The binder covers a surface near the N-terminus of the ribosomal RNA small subunit methyltransferase G from Pseudomonadota, formed by two helices, the loop between them and the end of a later helix. Structures and outcomes alike are computed: each verdict comes from a prediction, with no assay behind it.

Target sequence: MNEAKLIKLQTNRLISGMEQLALPTENAPIIMAYLLLLQKWNKAYNMTSIDELGQMVTHHALDALAVANHYQGQRIIDVGTGGGIPGFILAIMFPEKHLVLLDAVGKKARFMRQVKRELGLVNTEIVHQRVENYFPEEKFDVVTSRAFSELNQFLQVTAHLGGIKCQYLAMKGPKTETLKSGLPFKQTALWEIKVPFLDVERKLYQFEKTHEN

Starting binder, a 71-residue minibinder: MLSEAEREALRRKYLRDVKVIARVLEGPERAARVHEAAKKMGDDRLKRLREAAKKMMKSGDPEPLRRVLAE

In silico complex, binder last:
Amino acid sequence: MNEAKLIKLQTNRLISGMEQLALPTENAPIIMAYLLLLQKWNKAYNMTSIDELGQMVTHHALDALAVANHYQGQRIIDVGTGGGIPGFILAIMFPEKHLVLLDAVGKKARFMRQVKRELGLVNTEIVHQRVENYFPEEKFDVVTSRAFSELNQFLQVTAHLGGIKCQYLAMKGPKTETLKSGLPFKQTALWEIKVPFLDVERKLYQFEKTHEN
Amino acid sequence: MLSEAEREALRRKYLRDVKVIARVLEGPERAARVHEAAKKMGDDRLKRLREAAKKMMKSGDPEPLRRVLAE
């Protein structure tokens, strides 16, 4: 299949998936442009283990879109965002929100700066820093990640980023994970997420801090 | 009825969408040419160009976009 036919096919799959999620589809071209840029960089720099465009549509774009309406605040940080998932998808879909995309890896930050520039995503801020060393002047309304293998580590290293009302959202696979006792968090929701065209169950965990400390 | 600020914001959005769609489907050189042409268009023609670009995204057929560009 030539490149043009593949792009057409995958654009139509993205639109269909967005329709199944009852989302506006007008941003599908911008999302596809992001994925093609990710694919180009992935060829040169191994940005993600997923390098086929169709899998990027399901495992990156639609995976993030399936949870997009769960984000309730205006100032959102995506910790360990990597190539910008879910951060860039959220920024594209919600231009009124402010998205901070944080990653410690230099090549990831360089890629994300190119995406911000080429797609005109003025509502994003790219931060090349370890999260433990990042101390913003304003706390976030939402702290999110898809990157952490362990849920409790995510909460431990990000606790300083949000206040008592901050929504902590962790995107995880099908394995059920539990909050360790002694952490200053309480689980407030768990959703089973169905991603269009993806036959693997996803979970979205929500936490809130139990106190400001 | 749109305010001047709202009209300008919508126009900027349409210009960006057309440029991004053209880049995805036809490459950066064509996208630059489409962008420069679109900047010179009035609001109604720019709106039609954007709708043609969206149609091209679904169909793969560039002819509607090229037709609006040639007007």

Each variant is compared with its parent, the best design up to that point. Substitutions are always in the binder.

The first variant changes arginine 16 to glutamate and valine 24 to glutamate, both in helix 1. The starting design is not reliably placed on the target, so neither has known contacts. Predicted affinity is lower. The variant's placement is equally uncertain, leaving no structural explanation.

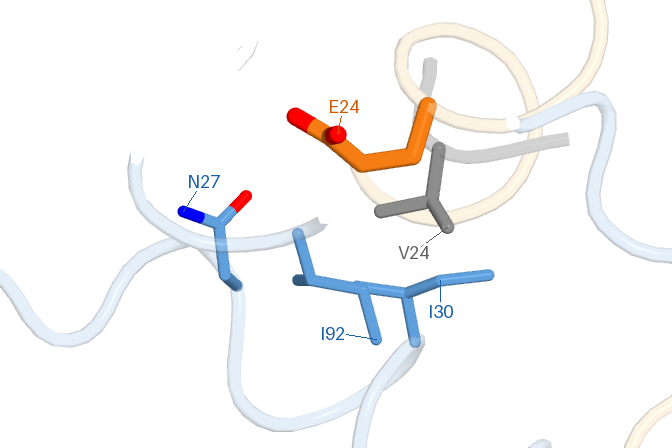
Valine 24 to glutamate near target Asn27, Ile30 and Ile92, with the parent superposed on the variant's pose; old side chains are gray, new ones orange and target residues blue. Only one of the repeated predictions is pictured each time, with dashes for its possible hydrogen bonds; a bond that most other predictions lack is treated as absent in the text.

The second variant combines isoleucine 21 to leucine in helix 1 with methionine 57 to tyrosine and serine 59 to asparagine in helix 3, again without known contacts. The result is lower predicted affinity. No dependable binding mode emerges to show why.

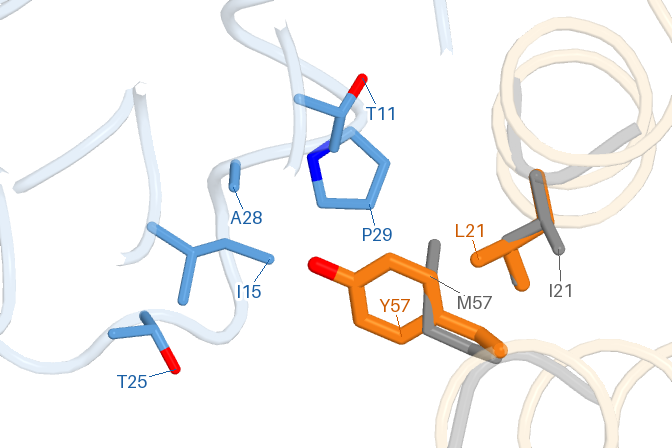
Methionine 57 to tyrosine and isoleucine 21 to leucine near target Thr11, Ile15 and Pro29, with the parent superposed on the variant's pose.

Next come valine 20 to isoleucine and isoleucine 21 to methionine in helix 1, and lysine 58 to valine in helix 3, none with an established partner. Predicted affinity is much higher, and this variant becomes the parent. A defined interface appears: binder Ile20 rests against target Ile30 and Leu119, Met21 meets target Pro29, and the backbone of Val58 hydrogen-bonds to target Asn12. Better nonpolar fit is a plausible cause, though the three substitutions cannot be credited separately.

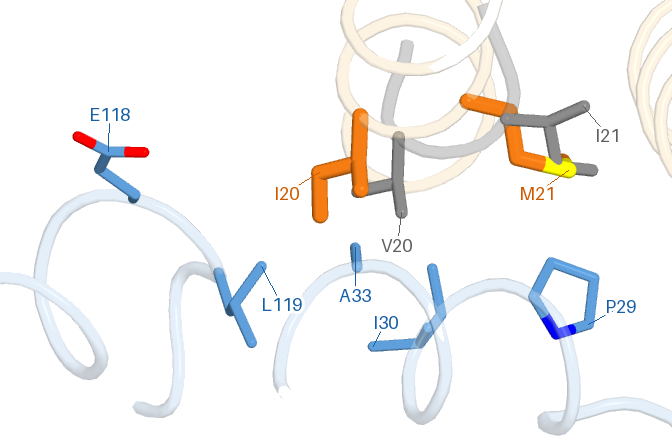
Valine 20 to isoleucine and isoleucine 21 to methionine, with target Pro29, Ile30 and Leu119.

Alanine 22 to methionine in helix 1 is paired with arginine 66 to tyrosine in helix 4. Neither original residue touches the target consistently. The pair raises predicted affinity and is carried forward. The new side chains also lack lasting target contacts, and binder Arg50 loses a salt bridge to target Glu26, so the contacts do not explain the gain.

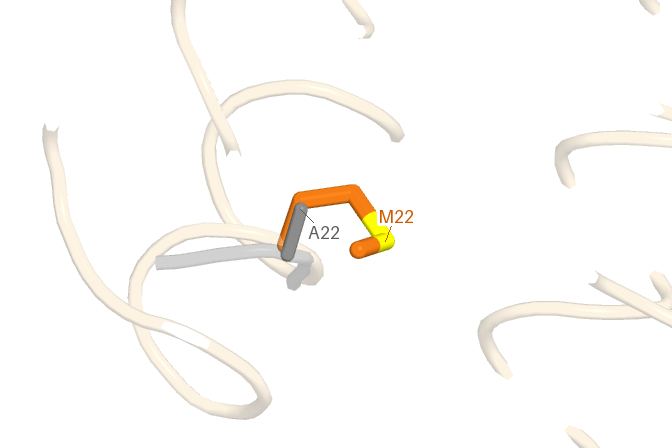
Alanine 22 to methionine, with no target residue near enough to draw.

The fifth variant changes lysine 13 to asparagine, isoleucine 20 to valine and methionine 21 to phenylalanine. In the parent, Lys13 forms a salt bridge with target Glu26 and a hydrogen bond with Asn27, Ile20 contacts target Ile30 and Leu119, and Met21 contacts target Pro29. Predicted affinity is far lower. Asn13 finds no regular partner, Val20 keeps only Leu119, and Phe21 spans Pro29 and Ile30. Binder Asp17 leaves Ile30, Arg50 loses its hydrogen bond to the target's Glu26 backbone, and Lys54 shifts from Pro29 to Glu26. Weaker polar anchoring to the target loop may contribute.

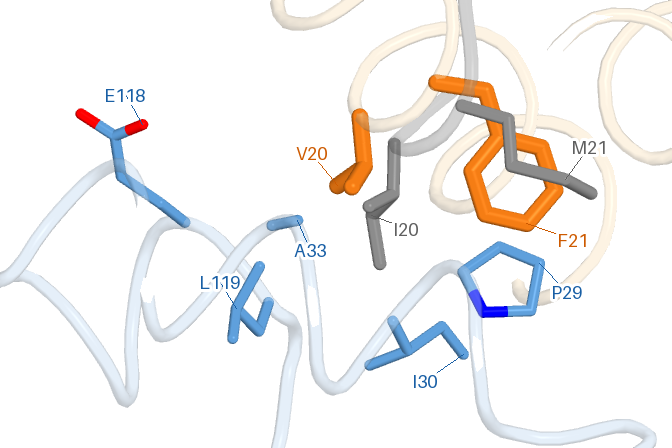
Isoleucine 20 to valine and methionine 21 to phenylalanine, with target Pro29, Ile30 and Leu119.

Lysine 13 to serine, made alone, replaces the side chain that bonds to target Glu26 and Asn27. It gives much lower predicted affinity. The binder no longer docks in a trustworthy position. Serine is short and uncharged, suggesting that the target loop calls for lysine's reach, its positive charge or both.

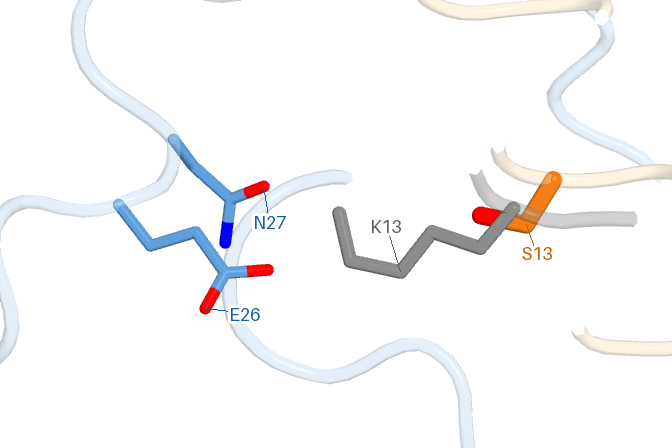
Lysine 13 to serine, with target Glu26 and Asn27.

Valine 24 to glutamine accompanies methionine 57 to phenylalanine. Binder Val24 sits among target Ile7, Ala33 and Leu36, while Met57 lies against target Pro29. Here predicted affinity is sharply lower. The pose becomes uncertain. A polar amide probably suits the nonpolar patch around position 24 poorly, and a rigid ring at 57 may fit less well than flexible methionine.

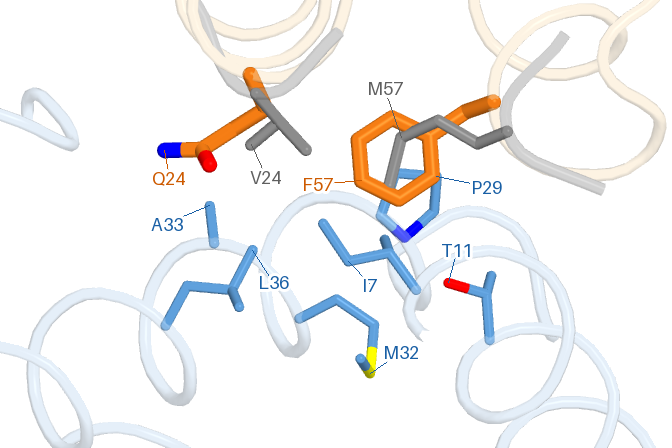
Methionine 57 to phenylalanine and valine 24 to glutamine, with target Ile7, Pro29, Ala33 and Leu36.

The eighth variant carries aspartate 17 to tyrosine and valine 58 to glutamate. Asp17 lies against target Ile30, and Val58 bonds through its backbone to target Asn12. Predicted affinity ends up much lower. Tyr17 reaches target Pro29 as well as Ile30, but Glu58 only grazes target Lys8, Asn12 and Ile15. Binder Lys13, Val24 and Arg50 lose their respective contacts with target Asn27, Ile7 and the Glu26 backbone. Such scattered losses suggest that one or both larger side chains unseat the binder.

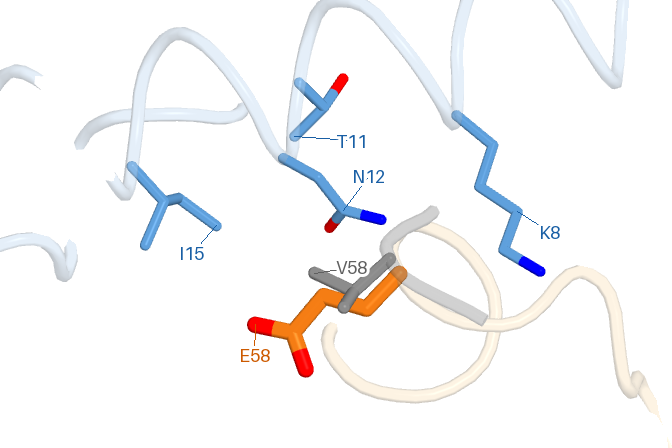
Valine 58 to glutamate, with target Lys8, Asn12 and Ile15.

Aspartate 17 to tryptophan alters only the residue beside target Ile30. Again, predicted affinity is far lower. No reliable placement remains. Taken with the tyrosine variant, this suggests little room for an aromatic ring here, despite the nonpolar neighbor.

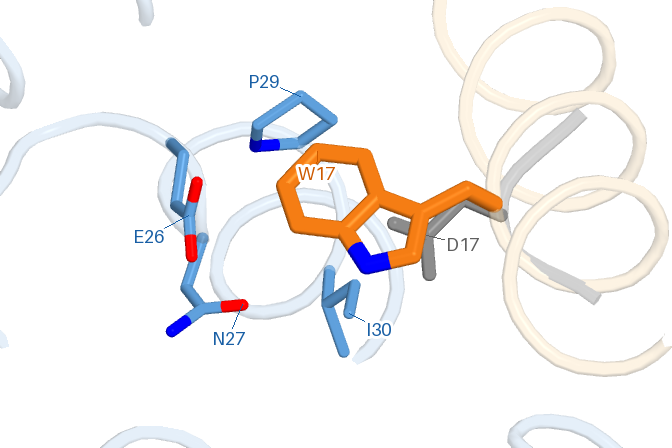
Aspartate 17 to tryptophan, with target Glu26, Asn27, Pro29 and Ile30.

The tenth variant joins methionine 21 to phenylalanine, methionine 57 to aspartate and valine 58 to asparagine. Both methionines contact target Pro29, and the Val58 backbone bonds to target Asn12. Together they leave predicted affinity much lower. The complex is too uncertain to assign contacts. A carboxylate against proline's nonpolar ring is likely unfavorable, but any of the three could be responsible.

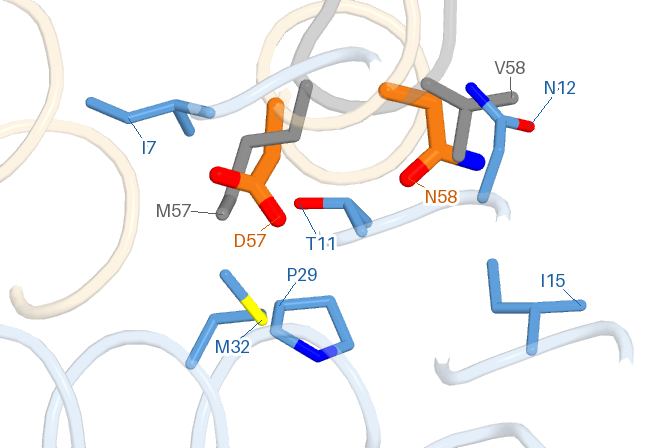
Methionine 57 to aspartate and valine 58 to asparagine near target Asn12, Ile15 and Pro29, with the variant superposed on the parent's pose.

Arginine 23 to isoleucine in helix 1 is combined with glycine 60 to lysine in the loop after helix 3. Arg23 forms a salt bridge with target Glu118, and Gly60 just brushes target Lys8. Predicted affinity is far lower than the parent's. The binder adopts a different pose, with Ile23 skimming target Ile7 and Leu36 and Lys60 making no persistent contact. Losing the charge pair, or putting a positive charge near Lys8, could drive the shift.

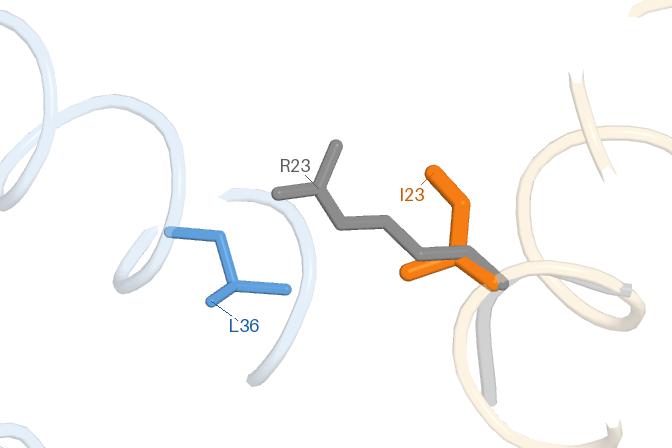
Arginine 23 to isoleucine near target Leu36, with the parent superposed on the variant's pose.

Valine 58 to asparagine is then made by itself, at the residue whose backbone bonds to target Asn12. This suffices for much lower predicted affinity. The binding mode is no longer well defined. Since asparagine offers the same backbone groups, valine's compact nonpolar side chain probably helps position this end of helix 3.

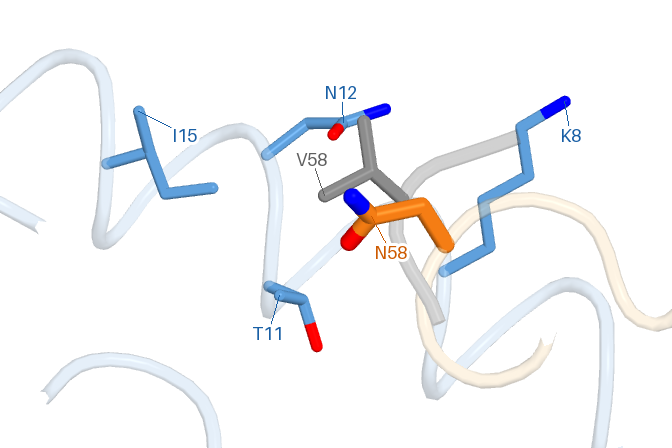
Valine 58 to asparagine, with target Lys8, Thr11, Asn12 and Ile15.

Lysine 54 to phenylalanine changes a helix 3 residue that hydrogen-bonds to the backbone of target Thr25 and leans on Pro29. Predicted affinity is higher, making this the new parent. Phe54 gives up the hydrogen bond and settles against target Ile15 and Pro29. Covering both nonpolar residues with a ring apparently outweighs the lost polar contact.

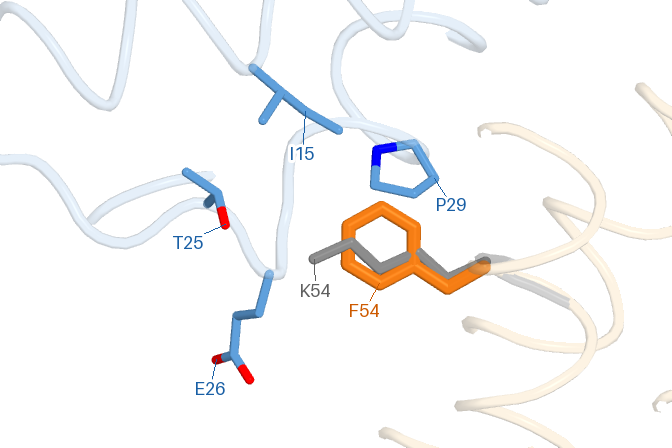
Lysine 54 to phenylalanine, with target Ile15, Thr25, Glu26 and Pro29.

Isoleucine 20 to valine, now alone, trims the side chain touching target Ile30 and Leu119. Predicted affinity is essentially unchanged, and the parent keeps isoleucine. Val20 retains both partners, while binder Arg16 trades its contact with target Gly120 for one with Ile30 and a hydrogen bond to the Leu119 backbone. This adjustment may offset the missing carbon, and the result suggests that the fifth variant's loss arose mainly from its other substitutions.

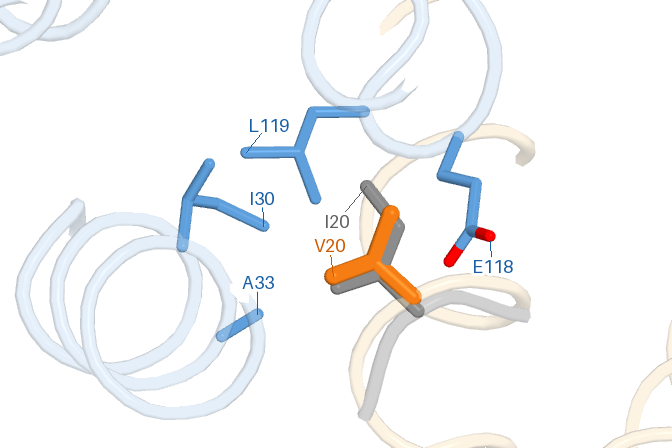
Isoleucine 20 to valine, with target Ile30, Ala33, Glu118 and Leu119.

Another variant changes lysine 13 to glutamine, methionine 57 to threonine and serine 59 to tyrosine. In this parent, Lys13 hydrogen-bonds to target Asn27, Met57 contacts target Pro29, and the Ser59 backbone bonds to target Lys8. The outcome is far lower predicted affinity. Thr57 still meets Pro29, but Gln13 only grazes target Asn27 and Pro95, and Tyr59 scarcely reaches Lys8. New contacts from binder Phe54 to target Glu26 and from Val58 to target Ile15 apparently cannot compensate for the lost hydrogen bonds.

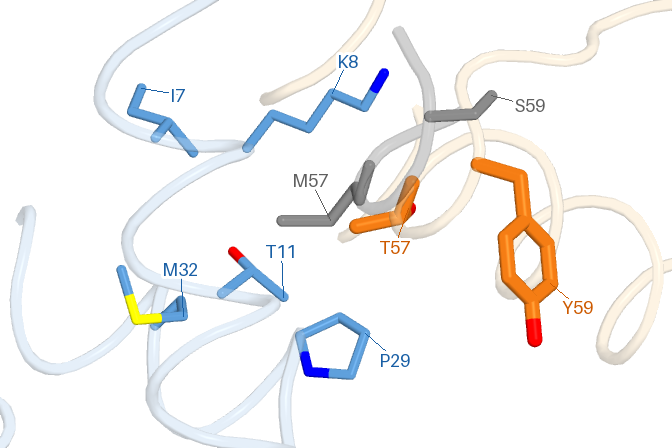
Methionine 57 to threonine and serine 59 to tyrosine, with target Lys8, Thr11 and Pro29.

Arginine 16 to methionine, isoleucine 20 to lysine and valine 58 to tryptophan are made together. Arg16 lies along target Leu119 and Gly120, Ile20 meets target Ile30 and Leu119, and the Val58 backbone bonds to target Asn12. Predicted affinity is much lower. The binder cannot be placed with confidence. A charge on the nonpolar patch at 20 and excess bulk at 58 are both plausible causes.

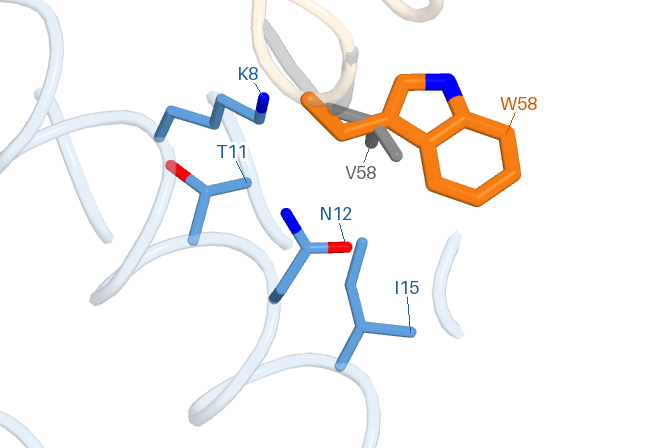
Valine 58 to tryptophan near target Lys8, Asn12 and Ile15, with the variant superposed on the parent's pose.

The best design overall is the thirteenth variant, with a confidently modelled interface and much higher predicted affinity than the start. It carries Ile20, Met21, Met22, Phe54, Val58 and Tyr66.

Final binder: MLSEAEREALRRKYLRDVKIMMRVLEGPERAARVHEAAKKMGDDRLKRLREAAFKMMVSGDPEPLYRVLAE

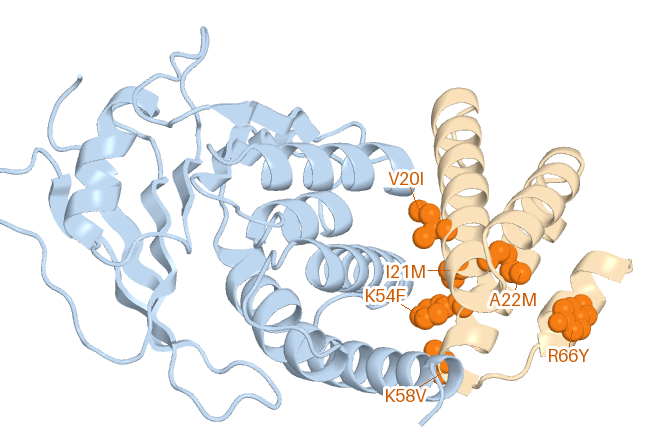
The whole final complex, with the target pale blue, the binder pale orange and side chains that differ from the start as orange spheres.

Against this target, the predictions favor a nonpolar center supplied by binder helices 1 and 3. Isoleucine or valine at 20 covers target Ile30 and Leu119, Val24 meets target Ile7, Ala33 and Leu36, and Met21, Phe54 and Met57 gather around target Pro29, with the phenylalanine extending to Ile15. At the rim they favor long basic side chains: Lys13 toward target Asn27, Arg50 toward the Glu26 backbone and Arg16 along Leu119 and Gly120. Compact Val58 and Ser59 accompany backbone hydrogen bonds to target Asn12 and Lys8.

Single substitutions argue against a short neutral residue at binder position 13, a large aromatic at 17 and asparagine at 58. Combined substitutions argue more tentatively against charged or polar residues at 20, 24 and 57, rings at 21 and 57, large side chains at 58 to 60, and the loss of Arg23.